# Designing a minibinder against a Sphingobacteriaceae oxidoreductase protein

The binder covered a surface made of a strand, short helices and adjoining loops, with a nonpolar patch bordered by polar and charged side chains. This surface belongs to an oxidoreductase molybdopterin-binding domain-containing protein from Sphingobacteriaceae, and the sequence may represent just one domain. Nothing was measured experimentally: all structures and binding effects were predicted by computation.

Target sequence: MKAKRLYLTFFILSILMIGEIRAQVLLDIDGDVAQKVALTMAELNHLPMQQYVVTGEHHDTITYDVIQLTHVLALAGVPTKDQLKGEELQKIVVVTAGDGYKVVFSLPELDPKTEGGAVLLAIGQAGKPLNKQVGPLQIIAPNDRLHSRWVREARHIDILYSTH

Starting minibinder, 83 residues: MKEKIVEELLEIVEKYKDEPDKSELFKALIDAISKAREELDESDESEEEKQKNYKFLNKAYALMYQFVKGQISYEEFEKKLRQ

Predicted structure:
Amino acid sequence: MKAKRLYLTFFILSILMIGEIRAQVLLDIDGDVAQKVALTMAELNHLPMQQYVVTGEHHDTITYDVIQLTHVLALAGVPTKDQLKGEELQKIVVVTAGDGYKVVFSLPELDPKTEGGAVLLAIGQAGKPLNKQVGPLQIIAPNDRLHSRWVREARHIDILYSTH
Amino acid sequence: MKEKIVEELLEIVEKYKDEPDKSELFKALIDAISKAREELDESDESEEEKQKNYKFLNKAYALMYQFVKGQISYEEFEKKLRQ
């Protein structure tokens, strides 16, 4: 009798622990937005996805599974495409990695109108997770000569006005 | 286009509202709005009409997120979509 009560207590605690392990937030969007957005990998996988192919120095290729960053920001009410007018042109996009590394993009520079000019969020590689050195999410900036803004483990995006 | 997309989104919500897992609802709403955006990209509407419709589709994206996350009710979702 008393042993069954102990097992029930353990079972209830296990259920509570399972609830805490639910979908992990991989990316949040904050700042000058219509609402804060927090996305799990499952939610990211439902966004419009395309492939971006990079040919390496030894002619090997990497095929990234990517989402246009503007589509991600649209969930937070951030204007994109022809909606970028007036003061919206003065906004910046601050991307912060899990280790605190930060880079900045202007909001207009995310515009997918320019071929290879869009900024991309990589969430996978040929249908598999990104490798642990760069994942789970990585920024790809195809127009940059250097990969300094290819933020590894991208975690936070803040939309800010340039102040002062 | 606004009226057509609003009715399509509301029909999707009715189809999936009793699903215990919200991910199918989220996917279906995203697919509908993304498809409308692609059609708008390819359309020959005036730039003025395109801007108006892009603004609406972005609003729909943001409202859909709020609804799926339980931040707004169905009634508020419908009301704001129609505004």

In the starting model, binder helix 2 lay against the target's Glu43, His46 and Leu47 and reached its Lys81. Helix 3 ran from the target's Lys81–Lys85 loop, past Ala74 and Leu75, to the strand at Val37 and Ala38. Each trial edited the current lead, initially this design.

## The ends of helix 3 and the middle of helix 2

Trial 1 made K55E+K69R on helix 3, where Lys55 rested against target Gln83 and Lys69 formed a salt bridge with target Glu43. The calculation strongly disfavored the pair. Both contacts survived, and Arg69 added a hydrogen bond to the target's Ala38 backbone, while binder Gln51 lost its bond to target Lys85. These shifts hardly explained the penalty, though Glu55 may have been repelled by target Asp82.

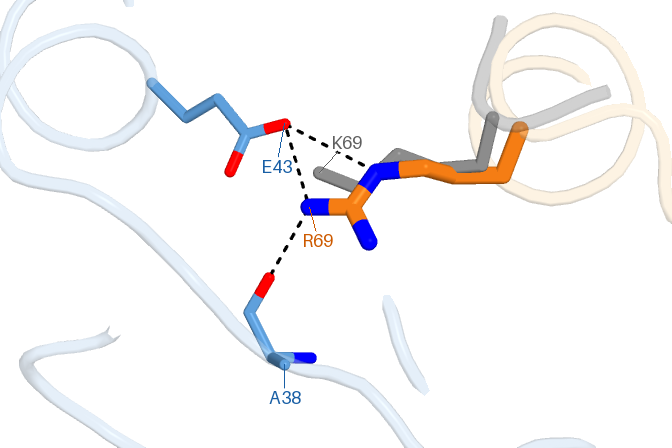
K69R with target Ala38 and Glu43, the old side chain in gray, the new in orange and target residues in blue. Each close-up shows one of several predicted models, with close polar atoms joined by dashes; the description keeps to bonds found in a majority of the models.

Trial 2 combined S34V+A62V. Ser34 on helix 2 grazed target Pro48, and Ala62 on helix 3 made a backbone hydrogen bond to target Gln35. The edits were predicted to boost binding and entered the current lead. Val34 settled against Pro48, while Val62 kept the bond and also pressed against Gln35. Either valine may have helped by filling spare space.

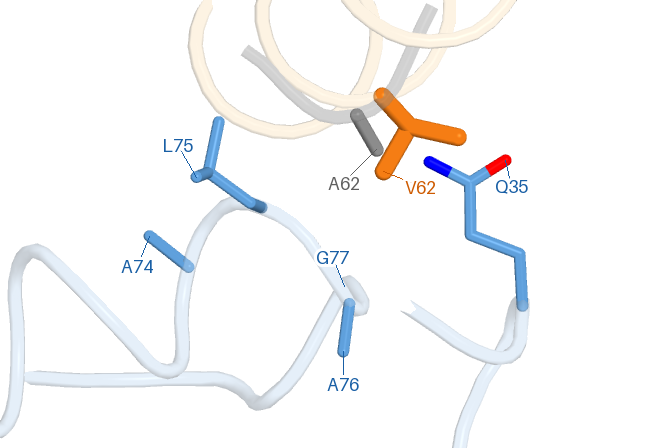
A62V beside target Gln35 and Ala74 through Gly77.

In trial 3, S23G+I30Y changed Ser23, which brushed target His46, and Ile30, which lay against target His46 and Leu47. This was computed to be unfavorable. Tyr30 reached target Leu47, Pro48, His71 and Leu75 and hydrogen-bonded to the His71 backbone, but binder Val34 left Pro48. Burying a hydroxyl, or weakening the helix with glycine, may have outweighed the wider contact.

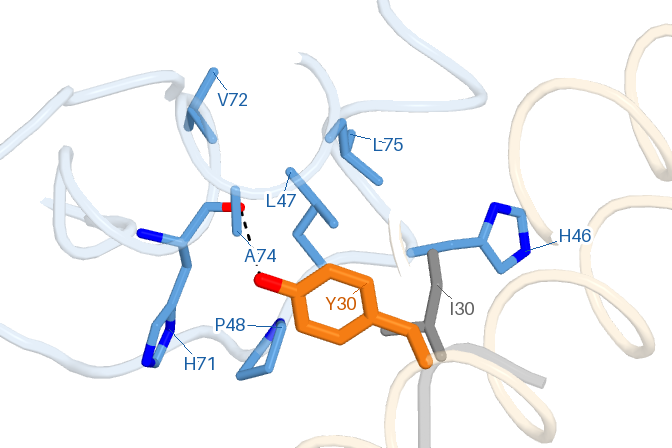
I30Y among target Leu47, Pro48, His71 and Leu75.

## The target's strand and nonpolar patch

Trial 4 introduced E24K+Y65F. Binder Glu24 had no persistent partner, while Tyr65 leaned on target Val37 and hydrogen-bonded to the Ala38 backbone. The edits were predicted to diminish binding sharply. Lys24 remained unpaired, and Phe65 touched target Val37, Leu39, Glu43 and Leu75. Losing the hydroxyl's bond to the strand was the likeliest cost.

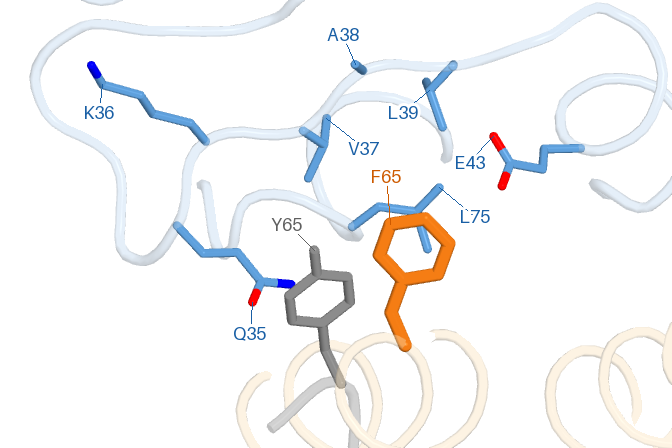
Y65F with target Val37, Ala38, Leu39, Glu43 and Leu75.

Trial 5, S23L+I30F, replaced the binder serine skimming target His46 and the isoleucine against His46 and Leu47. The calculation favored it, and it became the current lead. Leu23 covered target Ala42, Glu43 and His46, and Phe30 nestled among target Leu47, Ile67, His71 and Leu75. Together they probably buried more nonpolar surface without introducing a hydroxyl, although their contributions could not be separated.

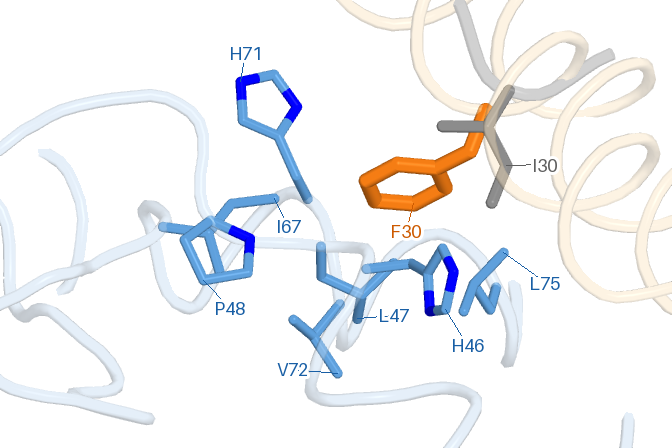
I30F among target Leu47, Ile67, His71 and Leu75.

Trial 6 made L23G+R37K on helix 2. Leu23 spanned target Ala42, Glu43 and His46, while Arg37 lay along target His71 and hydrogen-bonded to Thr80. The combination was computed to be unfavorable. Lys37 retained only the Thr80 bond, and Gly23 scarcely reached His46. Trading leucine's surface for a flexible glycine was a plausible cause.

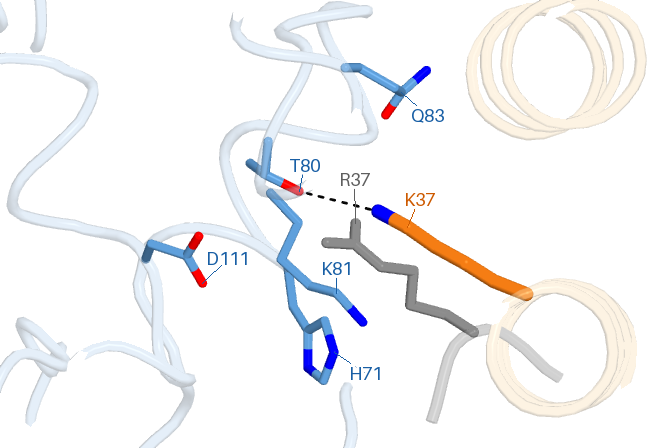
R37K near target His71, Thr80 and Lys81.

For trial 7, E38F+V62A altered binder Glu38, at the fringe of target His71, and binder Val62, which sat against target Gln35. The calculation came out heavily against this pair. The binder could not be placed reliably, leaving no contacts to interpret. Since the starting design had accommodated Ala62, the bulky Phe38 was the more natural suspect.

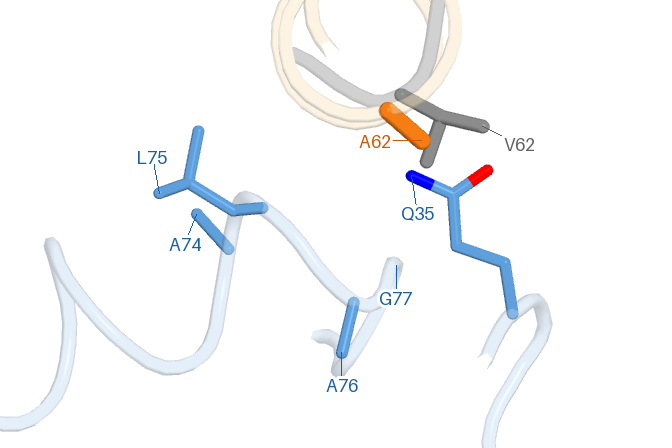
V62A beside target Gln35, Ala74 and Leu75.

Trial 8 paired L23K+E47Y. Binder Leu23 covered target Ala42, Glu43 and His46, and binder Glu47 only skirted target Asp82 and Lys85. Predicted binding was greatly diminished. Tyr47 stayed peripheral, while Lys23 kept only His46 and formed no salt bridge with Glu43. That suggested nonpolar coverage mattered more at position 23 than a complementary charge.

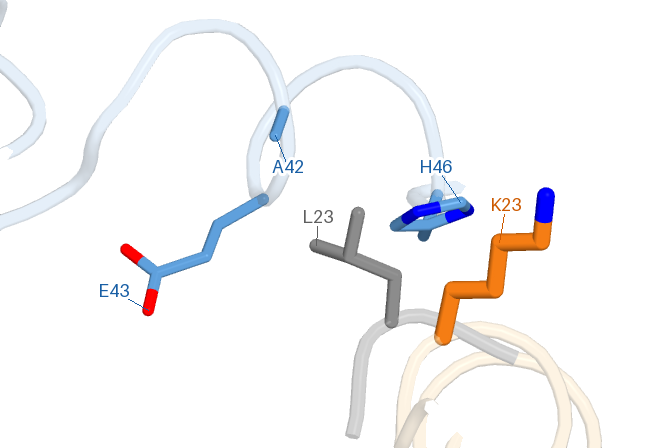
L23K facing target Ala42, Glu43 and His46.

In trial 9, F30L+R37H replaced the binder ring lodged among target Leu47, Ile67, His71 and Leu75, and the arginine touching target His71 and Thr80. The result was computed to be highly unfavorable. Leu30 reached only Leu47, and His37 found no lasting partner. Leucine was probably too small to span the patch, though either edit could have contributed.

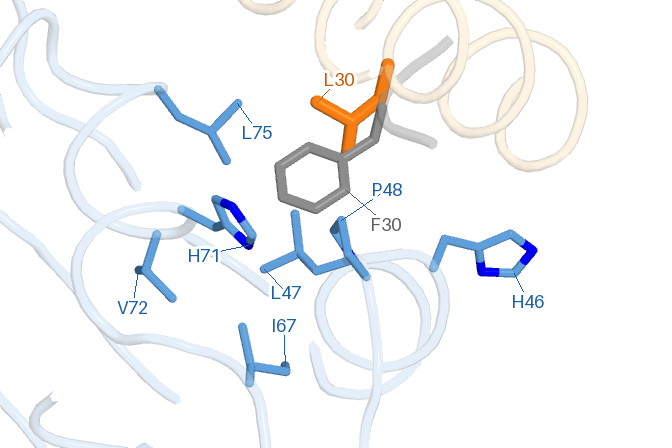
F30L with target Leu47, Ile67, His71 and Leu75.

## The charged loops and the face of helix 3

Trial 10 introduced D41E+Q66W. Binder Asp41 formed a salt bridge with target Lys81, and binder Gln66 lay against target Gln35 and hydrogen-bonded to it. These edits were strongly disfavored by the calculation. No dependable arrangement of the complex emerged. Tryptophan may have been too bulky for this polar contact, but the cause remained unresolved.

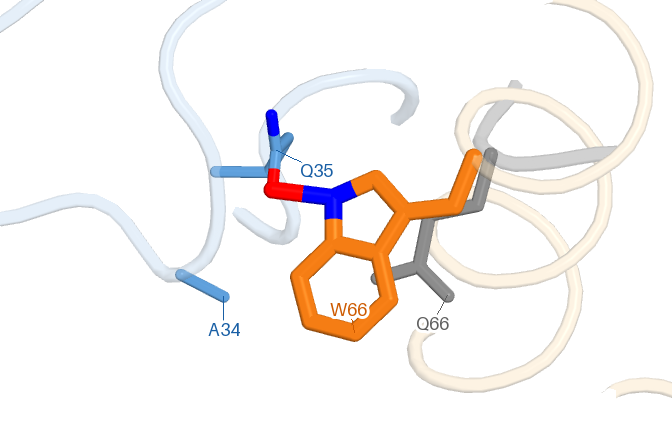
Q66W beside target Ala34 and Gln35.

Trial 11 changed two helix 3 tyrosines with Y54W+Y65R. Tyr54 rested on target Asp82 and Gln83, while Tyr65 touched target Val37 and Leu75 and bonded to the Ala38 backbone. The pair was predicted to diminish binding severely, and the binder's position became uncertain. Arginine probably could not reproduce the fit of a rigid ring and hydroxyl, and Trp54 may have crowded the loop.

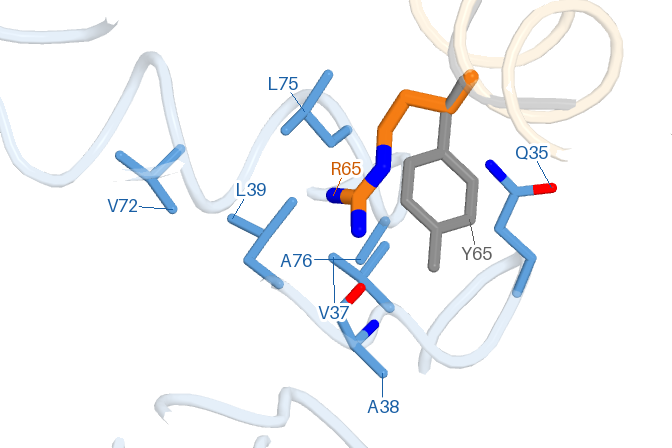
Y65R, overlaid on the earlier design's pose, with target Val37, Ala38 and Leu75.

Trial 12, R37D+D41E, edited the binder arginine contacting target His71 and Thr80 and the aspartate paired with target Lys81. Computed to be favorable, it became the current lead. Asp37 had no stable contact, and Glu41 bridged to target Lys113 despite lying near the like-charged Asp82. Binder Glu47 also paired with target Lys85. A more acidic binder may have suited these lysine-bearing loops. The tolerance of Glu41 here also pointed toward Q66W as the liability in trial 10.

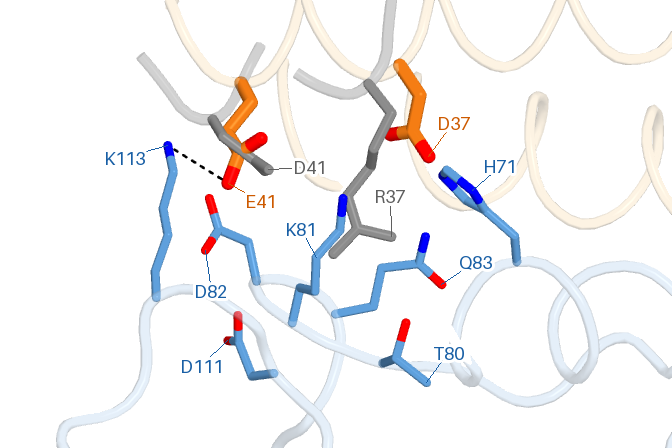
R37D+D41E with target His71, Thr80, Lys81, Asp82 and Lys113.

## Around target His46 and the strand

Trial 13 made E24K+Y65R. In the current lead, Glu24 hydrogen-bonded to target His46, and Tyr65 touched target Gln35, Val37 and Leu75 while bonding to Ala38. The calculation strongly disfavored the variant and gave no trustworthy placement. Replacing Tyr65 again seemed a likely cause, although Glu24 now also had a bond to lose.

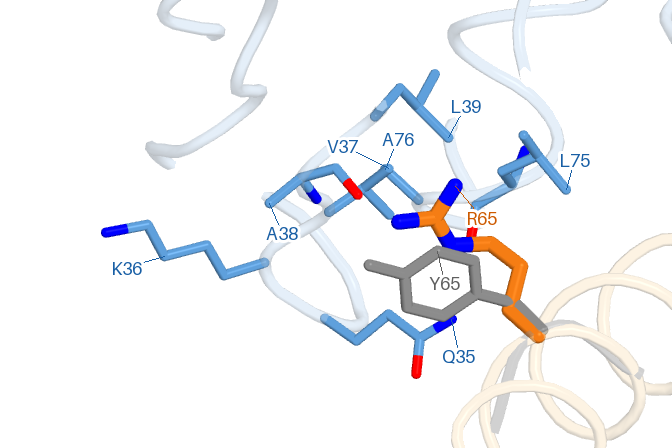
Y65R, superimposed on the earlier design's pose, near target Gln35, Val37, Ala38 and Leu75.

In trial 14, L23R+F26P changed Leu23, over target Ala42, Glu43 and His46, and its helix 2 neighbor Phe26, against target Glu43, His46, Leu47 and Leu75. The edits were predicted to diminish binding. Both new residues reached only His46, the arginine faintly, and binder Phe30 lost target Pro48 and His71. Reduced nonpolar coverage probably hurt, and proline may have distorted the helix.

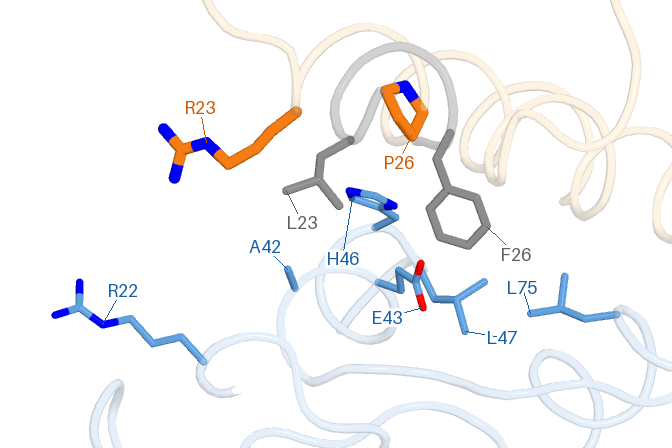
L23R+F26P with target Ala42, Glu43, His46, Leu47 and Leu75.

Trial 15 combined D37S+Y65F. Binder Asp37 lacked a regular partner, whereas Tyr65 held its ring contacts and its bond to target Ala38. The pair was computed to be very unfavorable, with no reliable binding geometry. Alongside trial 4, this suggested a need for the tyrosine hydroxyl, although losing negative charge at position 37 could also have mattered.

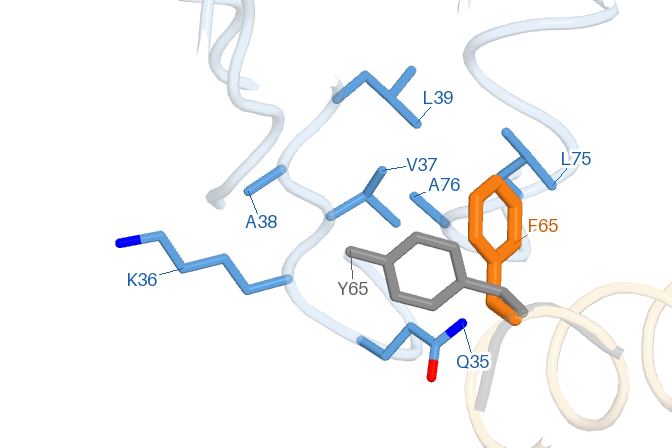
Y65F, placed on the earlier design's pose, beside target Gln35, Val37, Ala38 and Leu75.

Trial 16, L23S+S46D, replaced the binder leucine covering target Ala42, Glu43 and His46, and a binder loop serine without sustained target contact. It was disfavored by the calculation. Ser23 touched only His46, binder Glu24 lost its bond to that histidine, and Asp46 stayed unengaged. The shorter side chain at position 23 was the more likely cause.

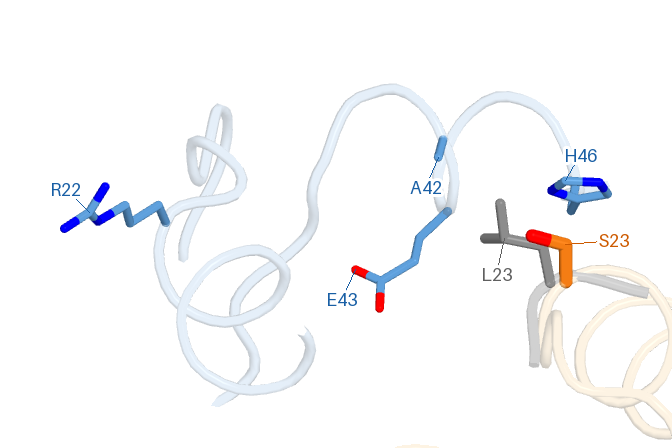
L23S facing target Ala42, Glu43 and His46.

## The whole interface

The best design came from trial 12 and carried S23L+I30F+S34V+R37D+D41E+A62V. The calculation strongly favored it over the start, and its interface was predicted with confidence.

Final sequence: MKEKIVEELLEIVEKYKDEPDKLELFKALFDAIVKADEELEESDESEEEKQKNYKFLNKAYVLMYQFVKGQISYEEFEKKLRQ

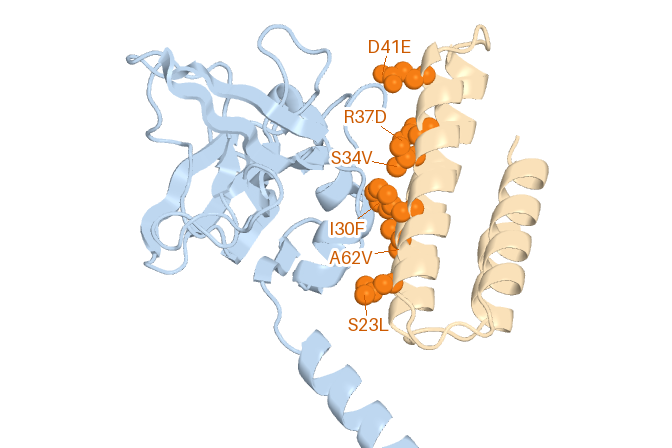
The final complex, with the target pale blue, the binder pale orange and side chains that differ from the start as orange spheres.

The predictions favored a nonpolar face on binder helix 2: leucine at 23 over target Ala42, Glu43 and His46, and phenylalanines at 26 and 30 around target Leu47 and Leu75. Valines at binder positions 34 and 62 were favored together, ending against target His71 and Gln35 respectively. On helix 3, the preferred design retained Tyr65, its ring on target Val37 and its hydroxyl at the Ala38 backbone, with binder Gln66 bonded to target Gln35 and binder Lys69 paired with target Glu43. Near the target's loop lysines, the predictions favored acidic binder residues, with Asp37 accompanying the salt bridges of Glu41, Glu42 and Glu47.

The predictions argued against replacing binder Tyr65, placing small or positively charged residues at 23, introducing proline at 26, shrinking Phe30, or adding aromatic bulk at 38, 54 or 66. They also disfavored K55E+K69R. Because every trial paired its edits, each single-position preference remained an inference.